# Minibinder design review: a cyanobacterial response regulator

The target was a response regulator from Cyanobacteriota.

Target sequence: MQQILIAEDEPRITAFVEKGLRKFGYDTTIANNGYEALQFAQTRPFDVILLDLGLPGKDGWFVLDEIRRLKQQALVIIVTARDGESDRAESMRRGASDYITKPFRFSDLLACIQVHLSHRV

Starting binder sequence: DEDDLSNKQLALFLEFAIFFAEEEGGSGEFKRAAKIAKELKKEIDKSAEARRIARRFIREFVKYAKQ

The two are predicted to dock like this:
Amino acid sequence: MQQILIAEDEPRITAFVEKGLRKFGYDTTIANNGYEALQFAQTRPFDVILLDLGLPGKDGWFVLDEIRRLKQQALVIIVTARDGESDRAESMRRGASDYITKPFRFSDLLACIQVHLSHRV
Amino acid sequence: DEDDLSNKQLALFLEFAIFFAEEEGGSGEFKRAAKIAKELKKEIDKSAEARRIARRFIREFVKYAKQ
Repeated sequence: MQQILIAEDEPRITAFVEKGLRKFGYDTTIANNGYEALQFAQTRPFDVILLDLGLPGKDGWFVLDEIRRLKQQALVIIVTARDGESDRAESMRRGASDYITKPFRFSDLLACIQVHLSHRV
Repeated sequence: DEDDLSNKQLALFLEFAIFFAEEEGGSGEFKRAAKIAKELKKEIDKSAEARRIARRFIREFVKYAKQ
């Protein structure tokens, strides 16, 4: 069963995303801040990391850089309210696999995950 | 709580409500919930009343997500 880390601090968002992803056959782990996100990424393998750049604690850019420095081979999908084209380009330069802005349809998040995972096989 | 939700957050939660109501499928209540959420989504940028209604609607739907 593929493993997804949800790095997001809004508990209502994490509840909906987790419920939807589990309905479609994924296991989920929730990190509510950048410190938790890095701790999980350092200790467990993931297939996908959903990272909000607006996480409290650690700068989202720092979290992205550190995830890419780890042996963690997860696809990193940025899921954030930040909608600037420069932020999108910068995240991709730092090793993100995709960039989704809030608000989004859950079906679009799911399709994004499925497409990227299919390319890894 | 309800006073802290931005318009982007309201729109996101309404998108979640639409998706899950349509996935539950078989009940008239879920079909009605999906229609309400779609209508609210069109109005939340234009109307403080729509935003207040959306916050109440989302509060009930969050209970569903936590089941």

No experiment supports the structures or binding outcomes described here; all are computed predictions.

## 1. F20→H

F20→H, in binder helix 1, was far inferior to the starting sequence by the score. The phenylalanine had rested against target F16, K19 and G20. Histidine hydrogen-bonded to the target F16 backbone but lost G20, suggesting that a polar bond was poor compensation for a larger hydrophobic ring.

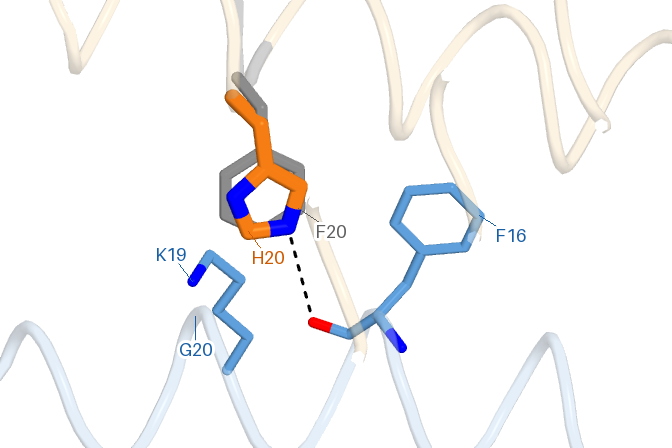
F20→H beside target F16, K19 and G20, with the old side chain gray, the new one orange and target residues blue. Dashes in these pictures mark polar contacts in a single prediction; the text goes by what most predictions agree on, which may be fewer bonds.

## 2. A65→I

In helix 3, A65→I underperformed in silico. Isoleucine kept alanine's contacts with target A15 and F16 and reached K19, while binder Y64 lost its own contact with that lysine. The added bulk may simply have displaced a neighbor.

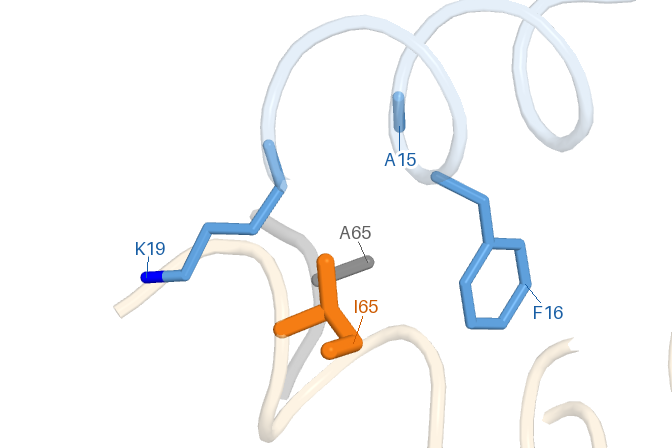
A65→I beside target A15, F16 and K19.

## 3. A65→E

A65→E was computed to be strongly unfavorable. Glutamate formed a salt bridge with target K19 but gave up the packing on A15 and F16, and binder V62 and Y64 also lost contacts. With the isoleucine result, this suggested that a small residue seated helix 3 best.

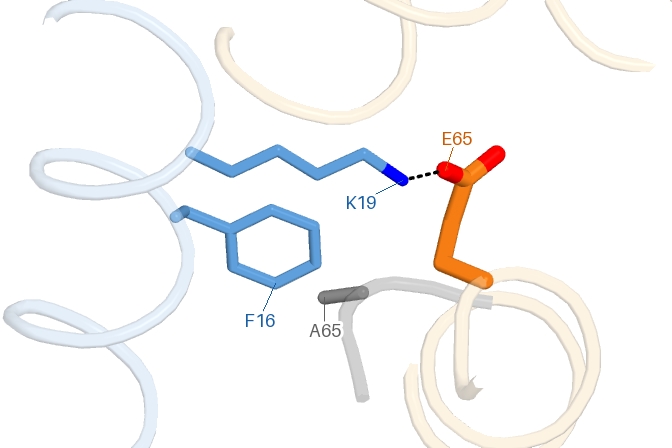
A65→E near target F16 and K19, with the old binder laid onto the new pose.

## 4. F13→Y

The helix 1 mutation F13→Y was inferior to the parent sequence by the score. The ring still lay against target R12, I13 and F16, and tyrosine added a hydrogen bond to E10. However, binder F16 lost contact with target I13, which may have outweighed the gain.

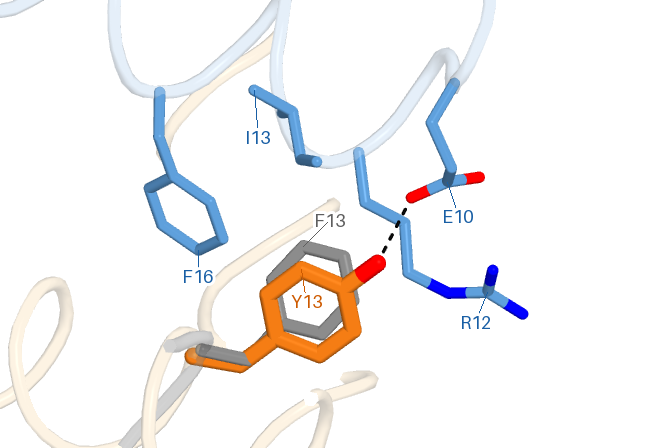
F13→Y among target E10, R12, I13 and F16.

## 5. V62→L

V62→L, in helix 3, underperformed badly in silico. Valine had touched target R12 and F16, whereas leucine retained only R12. The binder shifted, and its K8 lost a salt bridge to target D83 and a hydrogen bond to the A81 backbone. The longer side chain probably fitted this site poorly.

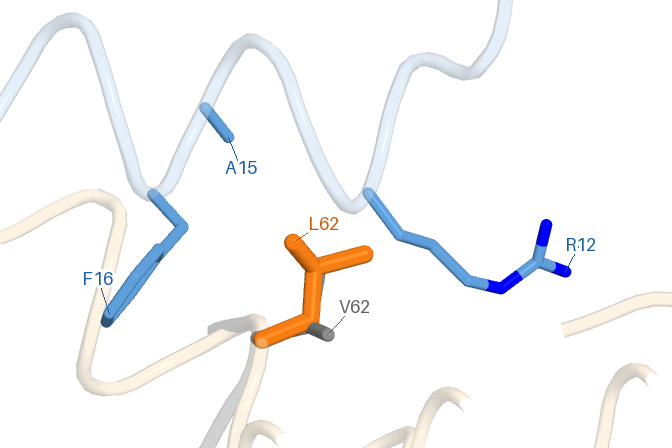
V62→L beside target R12, A15 and F16.

## 6. E15→V

By the score, E15→V in helix 1 was far inferior. Glutamate had lain against target F104 and R105, its charge complementing the arginine. The variant could not be placed reliably on the target, so the structural cause remained uncertain.

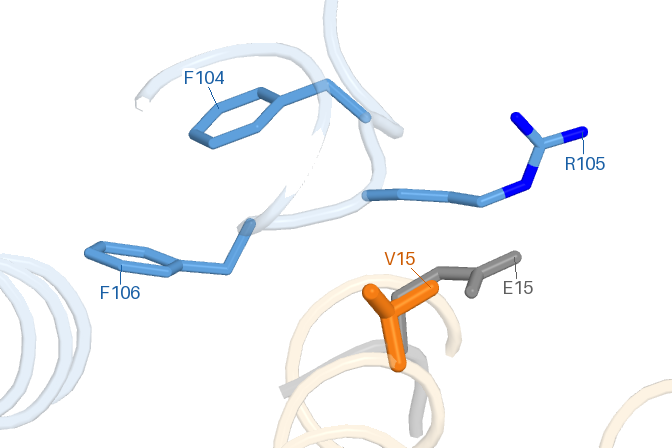
E15→V near target F104, R105 and F106, with the variant laid onto the earlier design's pose.

## 7. F61→Y

F61→Y, in helix 3, was computed to be unfavorable. Both rings contacted target F16, so the contacts did not explain the difference. The hydroxyl gained no evident partner on the target.

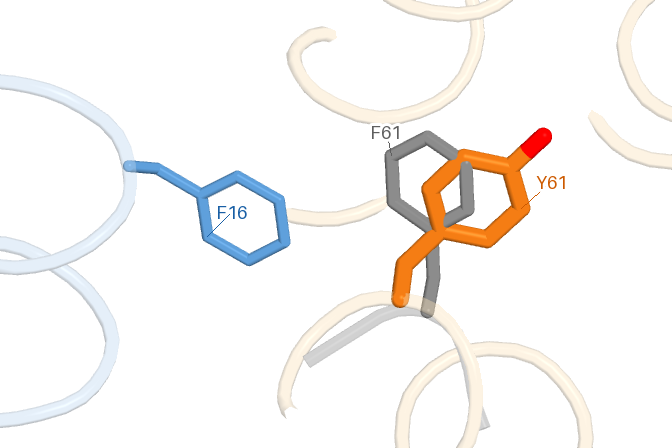
F61→Y next to target F16.

## 8. L12→F/F19→A/E23→L

The helix 1 combination L12→F/F19→A/E23→L heavily underperformed the parent sequence in silico. Binder L12 had nestled among target I13, K102, P103 and F104; binder F19 had covered target F24, F106 and S107; and binder E23 had met target K23. No dependable binding arrangement emerged. Crowding at position 12 and lost packing at 19 were both plausible, but neither was isolated.

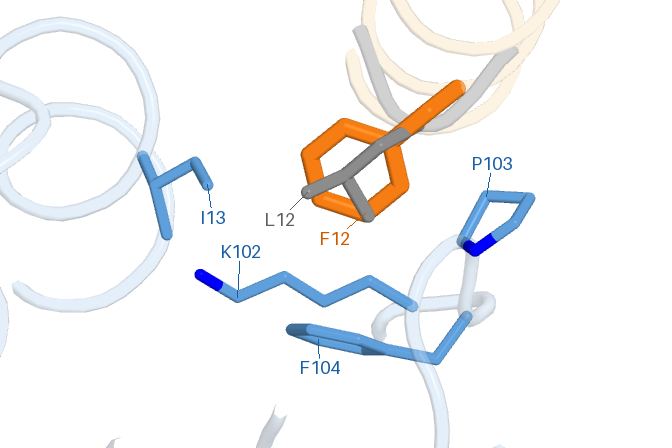
L12→F among target I13, K102, P103 and F104.

## 9. A17→G

A17→G, in helix 1, was superior by the score, and this design became the parent sequence. Neither residue made a lasting contact with the target. Elsewhere, binder E2 gained a salt bridge to target R12, and binder K8 lost its hydrogen bond to the target A81 backbone. The benefit was presumably indirect, perhaps a small adjustment in helix packing.

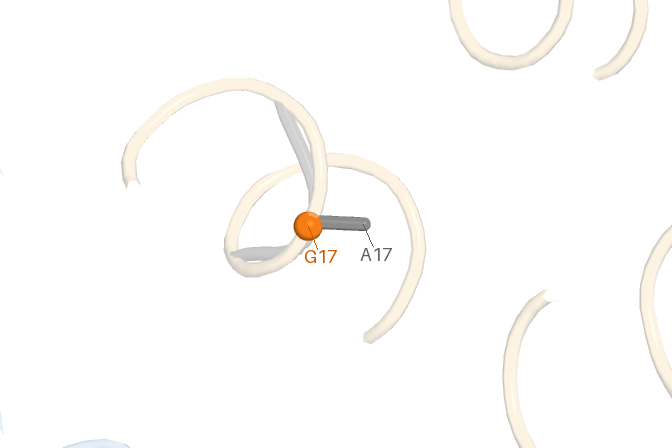
A17→G, with no target residue close enough to be drawn.

## 10. F13→Y

On the G17 background, F13→Y underperformed in silico. Tyrosine again hydrogen-bonded to target E10 and kept R12, I13 and F16. This time no other contact was lost, so the contacts left the result unexplained; stripping water from the hydroxyl may have cost more than the bond returned.

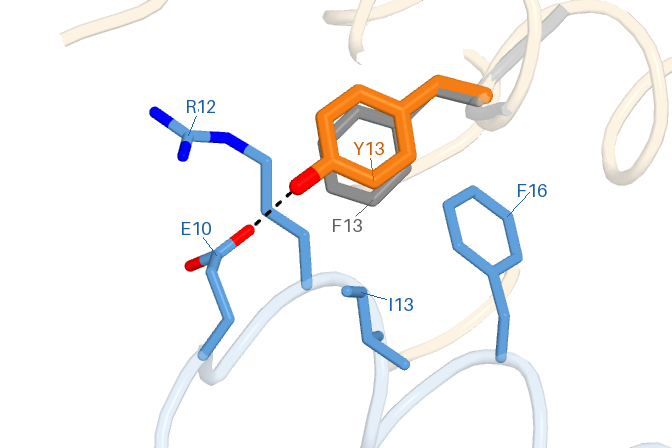
F13→Y beside target E10, R12, I13 and F16.

## 11. E24→V

In helix 1, E24→V was computed to be highly unfavorable. Neither side chain engaged the target consistently, and neighboring binder E23 lost its contact with target K23. Valine is a poor helix former, and in this pose it apparently found no packing to offset that cost.

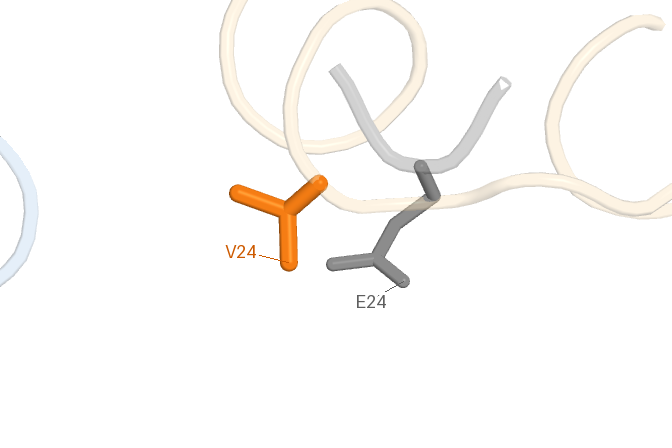
E24→V, with no target residue near enough to show.

## 12. D1→H/K8→Y/K66→W

D1→H/K8→Y/K66→W was far inferior to the parent sequence by the score. Binder D1, in the N-terminal loop, and K66, in helix 3, had only grazed target R12 and A15, respectively. K8, in helix 1, had paired with target D83 and leaned on P103. Losing that salt bridge was a possible cause, but the mutations came together and the modelled complex was too uncertain to interpret.

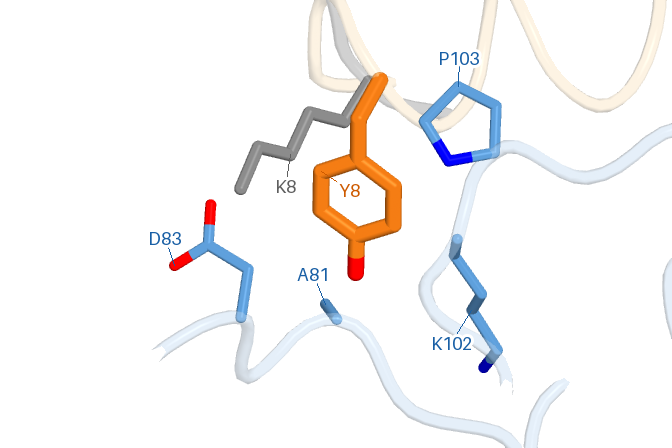
K8→Y near target A81, D83, K102 and P103.

## 13. L5→D/V62→L/Y64→E

In silico, L5→D/V62→L/Y64→E underperformed by a wide margin. Loop position 5 lost its faint contact with target R12, and binder E2 lost its salt bridge there. In helix 3, L62 kept target R12 and F16, while E64 retained a backbone hydrogen bond to target K19 without tyrosine's packing. V62→L had been unfavorable alone, but its share here could not be separated.

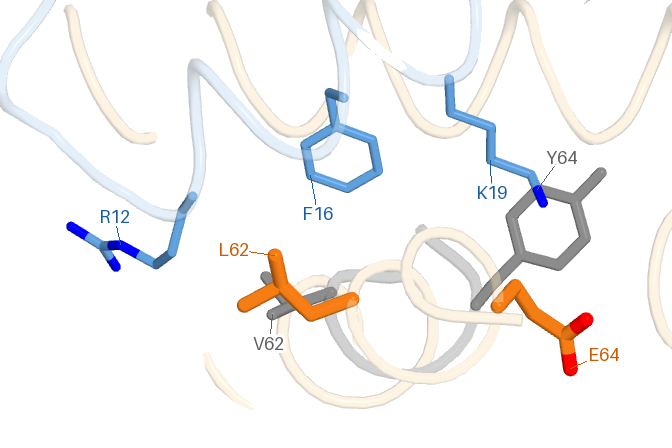
V62→L/Y64→E beside target R12, F16 and K19.

## 14. F20→Y

F20→Y, in helix 1, was computed to be strongly unfavorable. Tyrosine preserved the packing on target F16, K19 and G20 and added hydrogen bonds to the F16 and G20 backbone, while binder F19 lost target S107. As with histidine, the result suggested that this patch preferred a wholly nonpolar ring.

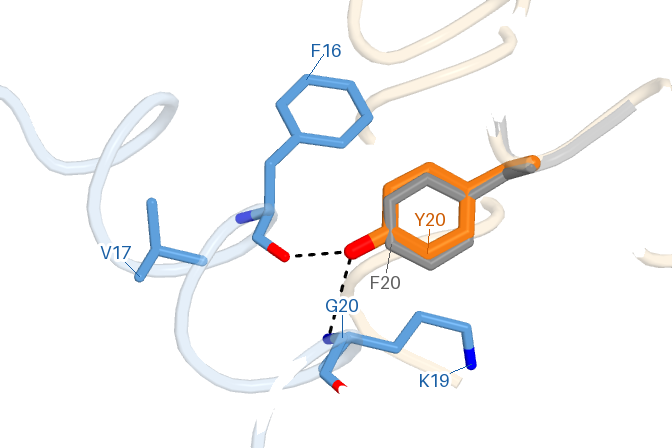
F20→Y against target F16, V17, K19 and G20.

## 15. F13→Y/E15→Q/E24→V

The helix 1 combination F13→Y/E15→Q/E24→V outperformed the parent sequence in silico and was carried forward with G17. The binder moved to a new pose. Its Y13 hydrogen-bonded to target E10 and left target F16, and its Q15 touched target P103 in place of F104 and R105. Binder V24 now lay against target K19, G20 and F106, with a backbone hydrogen bond to K23. Binder F16 gained target K102 and P103, although binder K8 lost its salt bridge to target D83.

F13→Y and E24→V had each been unfavorable alone, and E15→Q was never tested singly, so no one mutation could be credited. The shift plausibly gave valine the packing it had previously lacked.

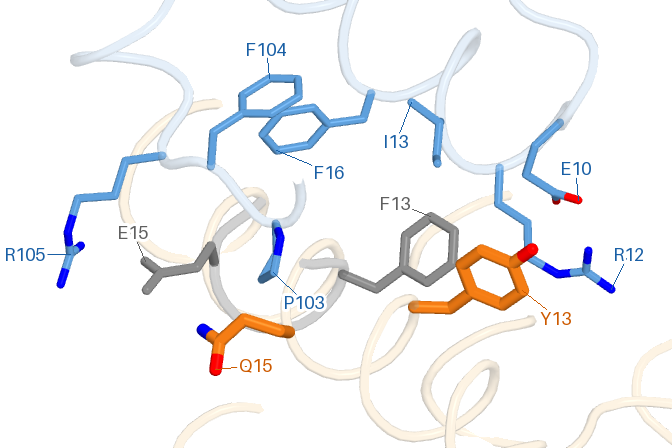
F13→Y/E15→Q with target E10, R12, I13, F16, P103, F104 and R105.

## 16. F19→S

F19→S, in helix 1, was computed to be favorable and was kept. In the shifted pose, phenylalanine had contacted target F16, P103, F104 and R105. Serine retained F16 and R105 and hydrogen-bonded to the target F106 backbone, while binder E23 gained a salt bridge to target R105. Removing the ring probably let these polar groups approach each other.

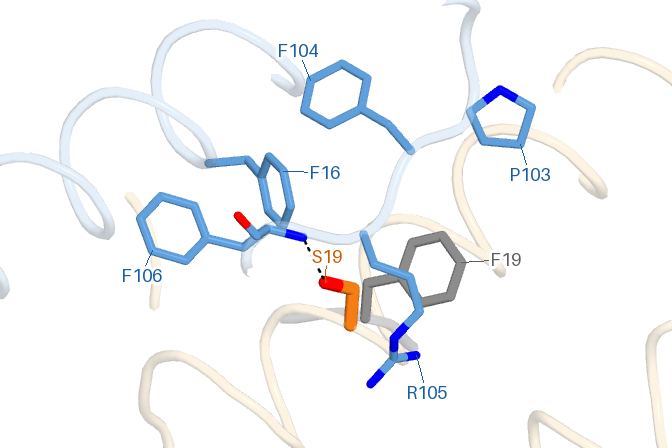
F19→S beside target F16, P103, F104, R105 and F106.

## The final design and what the predictions favor

The best design carried F13→Y/E15→Q/A17→G/F19→S/E24→V. It was far superior to the start by the score, and its interface was predicted with confidence.

Final sequence: DEDDLSNKQLALYLQFGISFAEEVGGSGEFKRAAKIAKELKKEIDKSAEARRIARRFIREFVKYAKQ

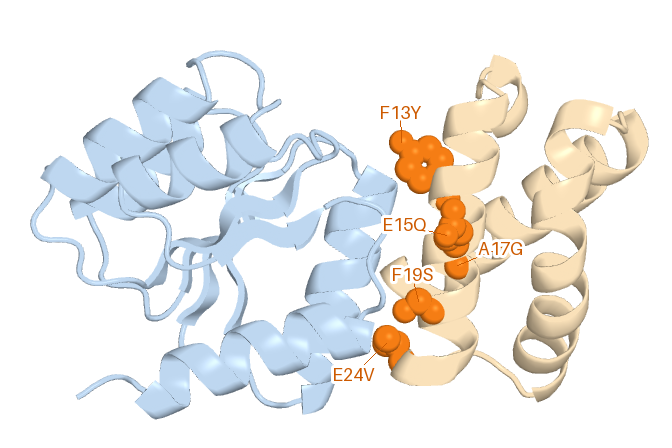
The whole final complex, with the target pale blue, the binder pale orange and side chains that differ from the start as orange spheres.

The predictions favored a hydrophobic center on helix 1. Binder L12 and F16 covered target K102 and P103, with the phenylalanine also reaching target I13, F16 and F104, although neither was varied alone. Binder position 20 did best as phenylalanine, against target F16 and K19. On helix 3, the preferred residues were F61 against target F16, compact V62 against R12 and small A65 against A15.

Around that center, the final model paired binder E2 with target R12, binder E22 and E23 with target R105, and the small, polar binder S19 with the target F106 backbone. Glycine was preferred at binder position 17 despite making no lasting target contact. Binder Y13, Q15 and V24 were favored as a set, and S19 was tested only alongside them.

The predictions argued against polar rings at binder positions 20 and 61, larger side chains at 62 and 65, valine at 15, and Y13 or V24 introduced alone. An added hydrogen bond or salt bridge was often not enough to improve predicted binding, so each mutation is best judged within the pose and packing of its parent sequence.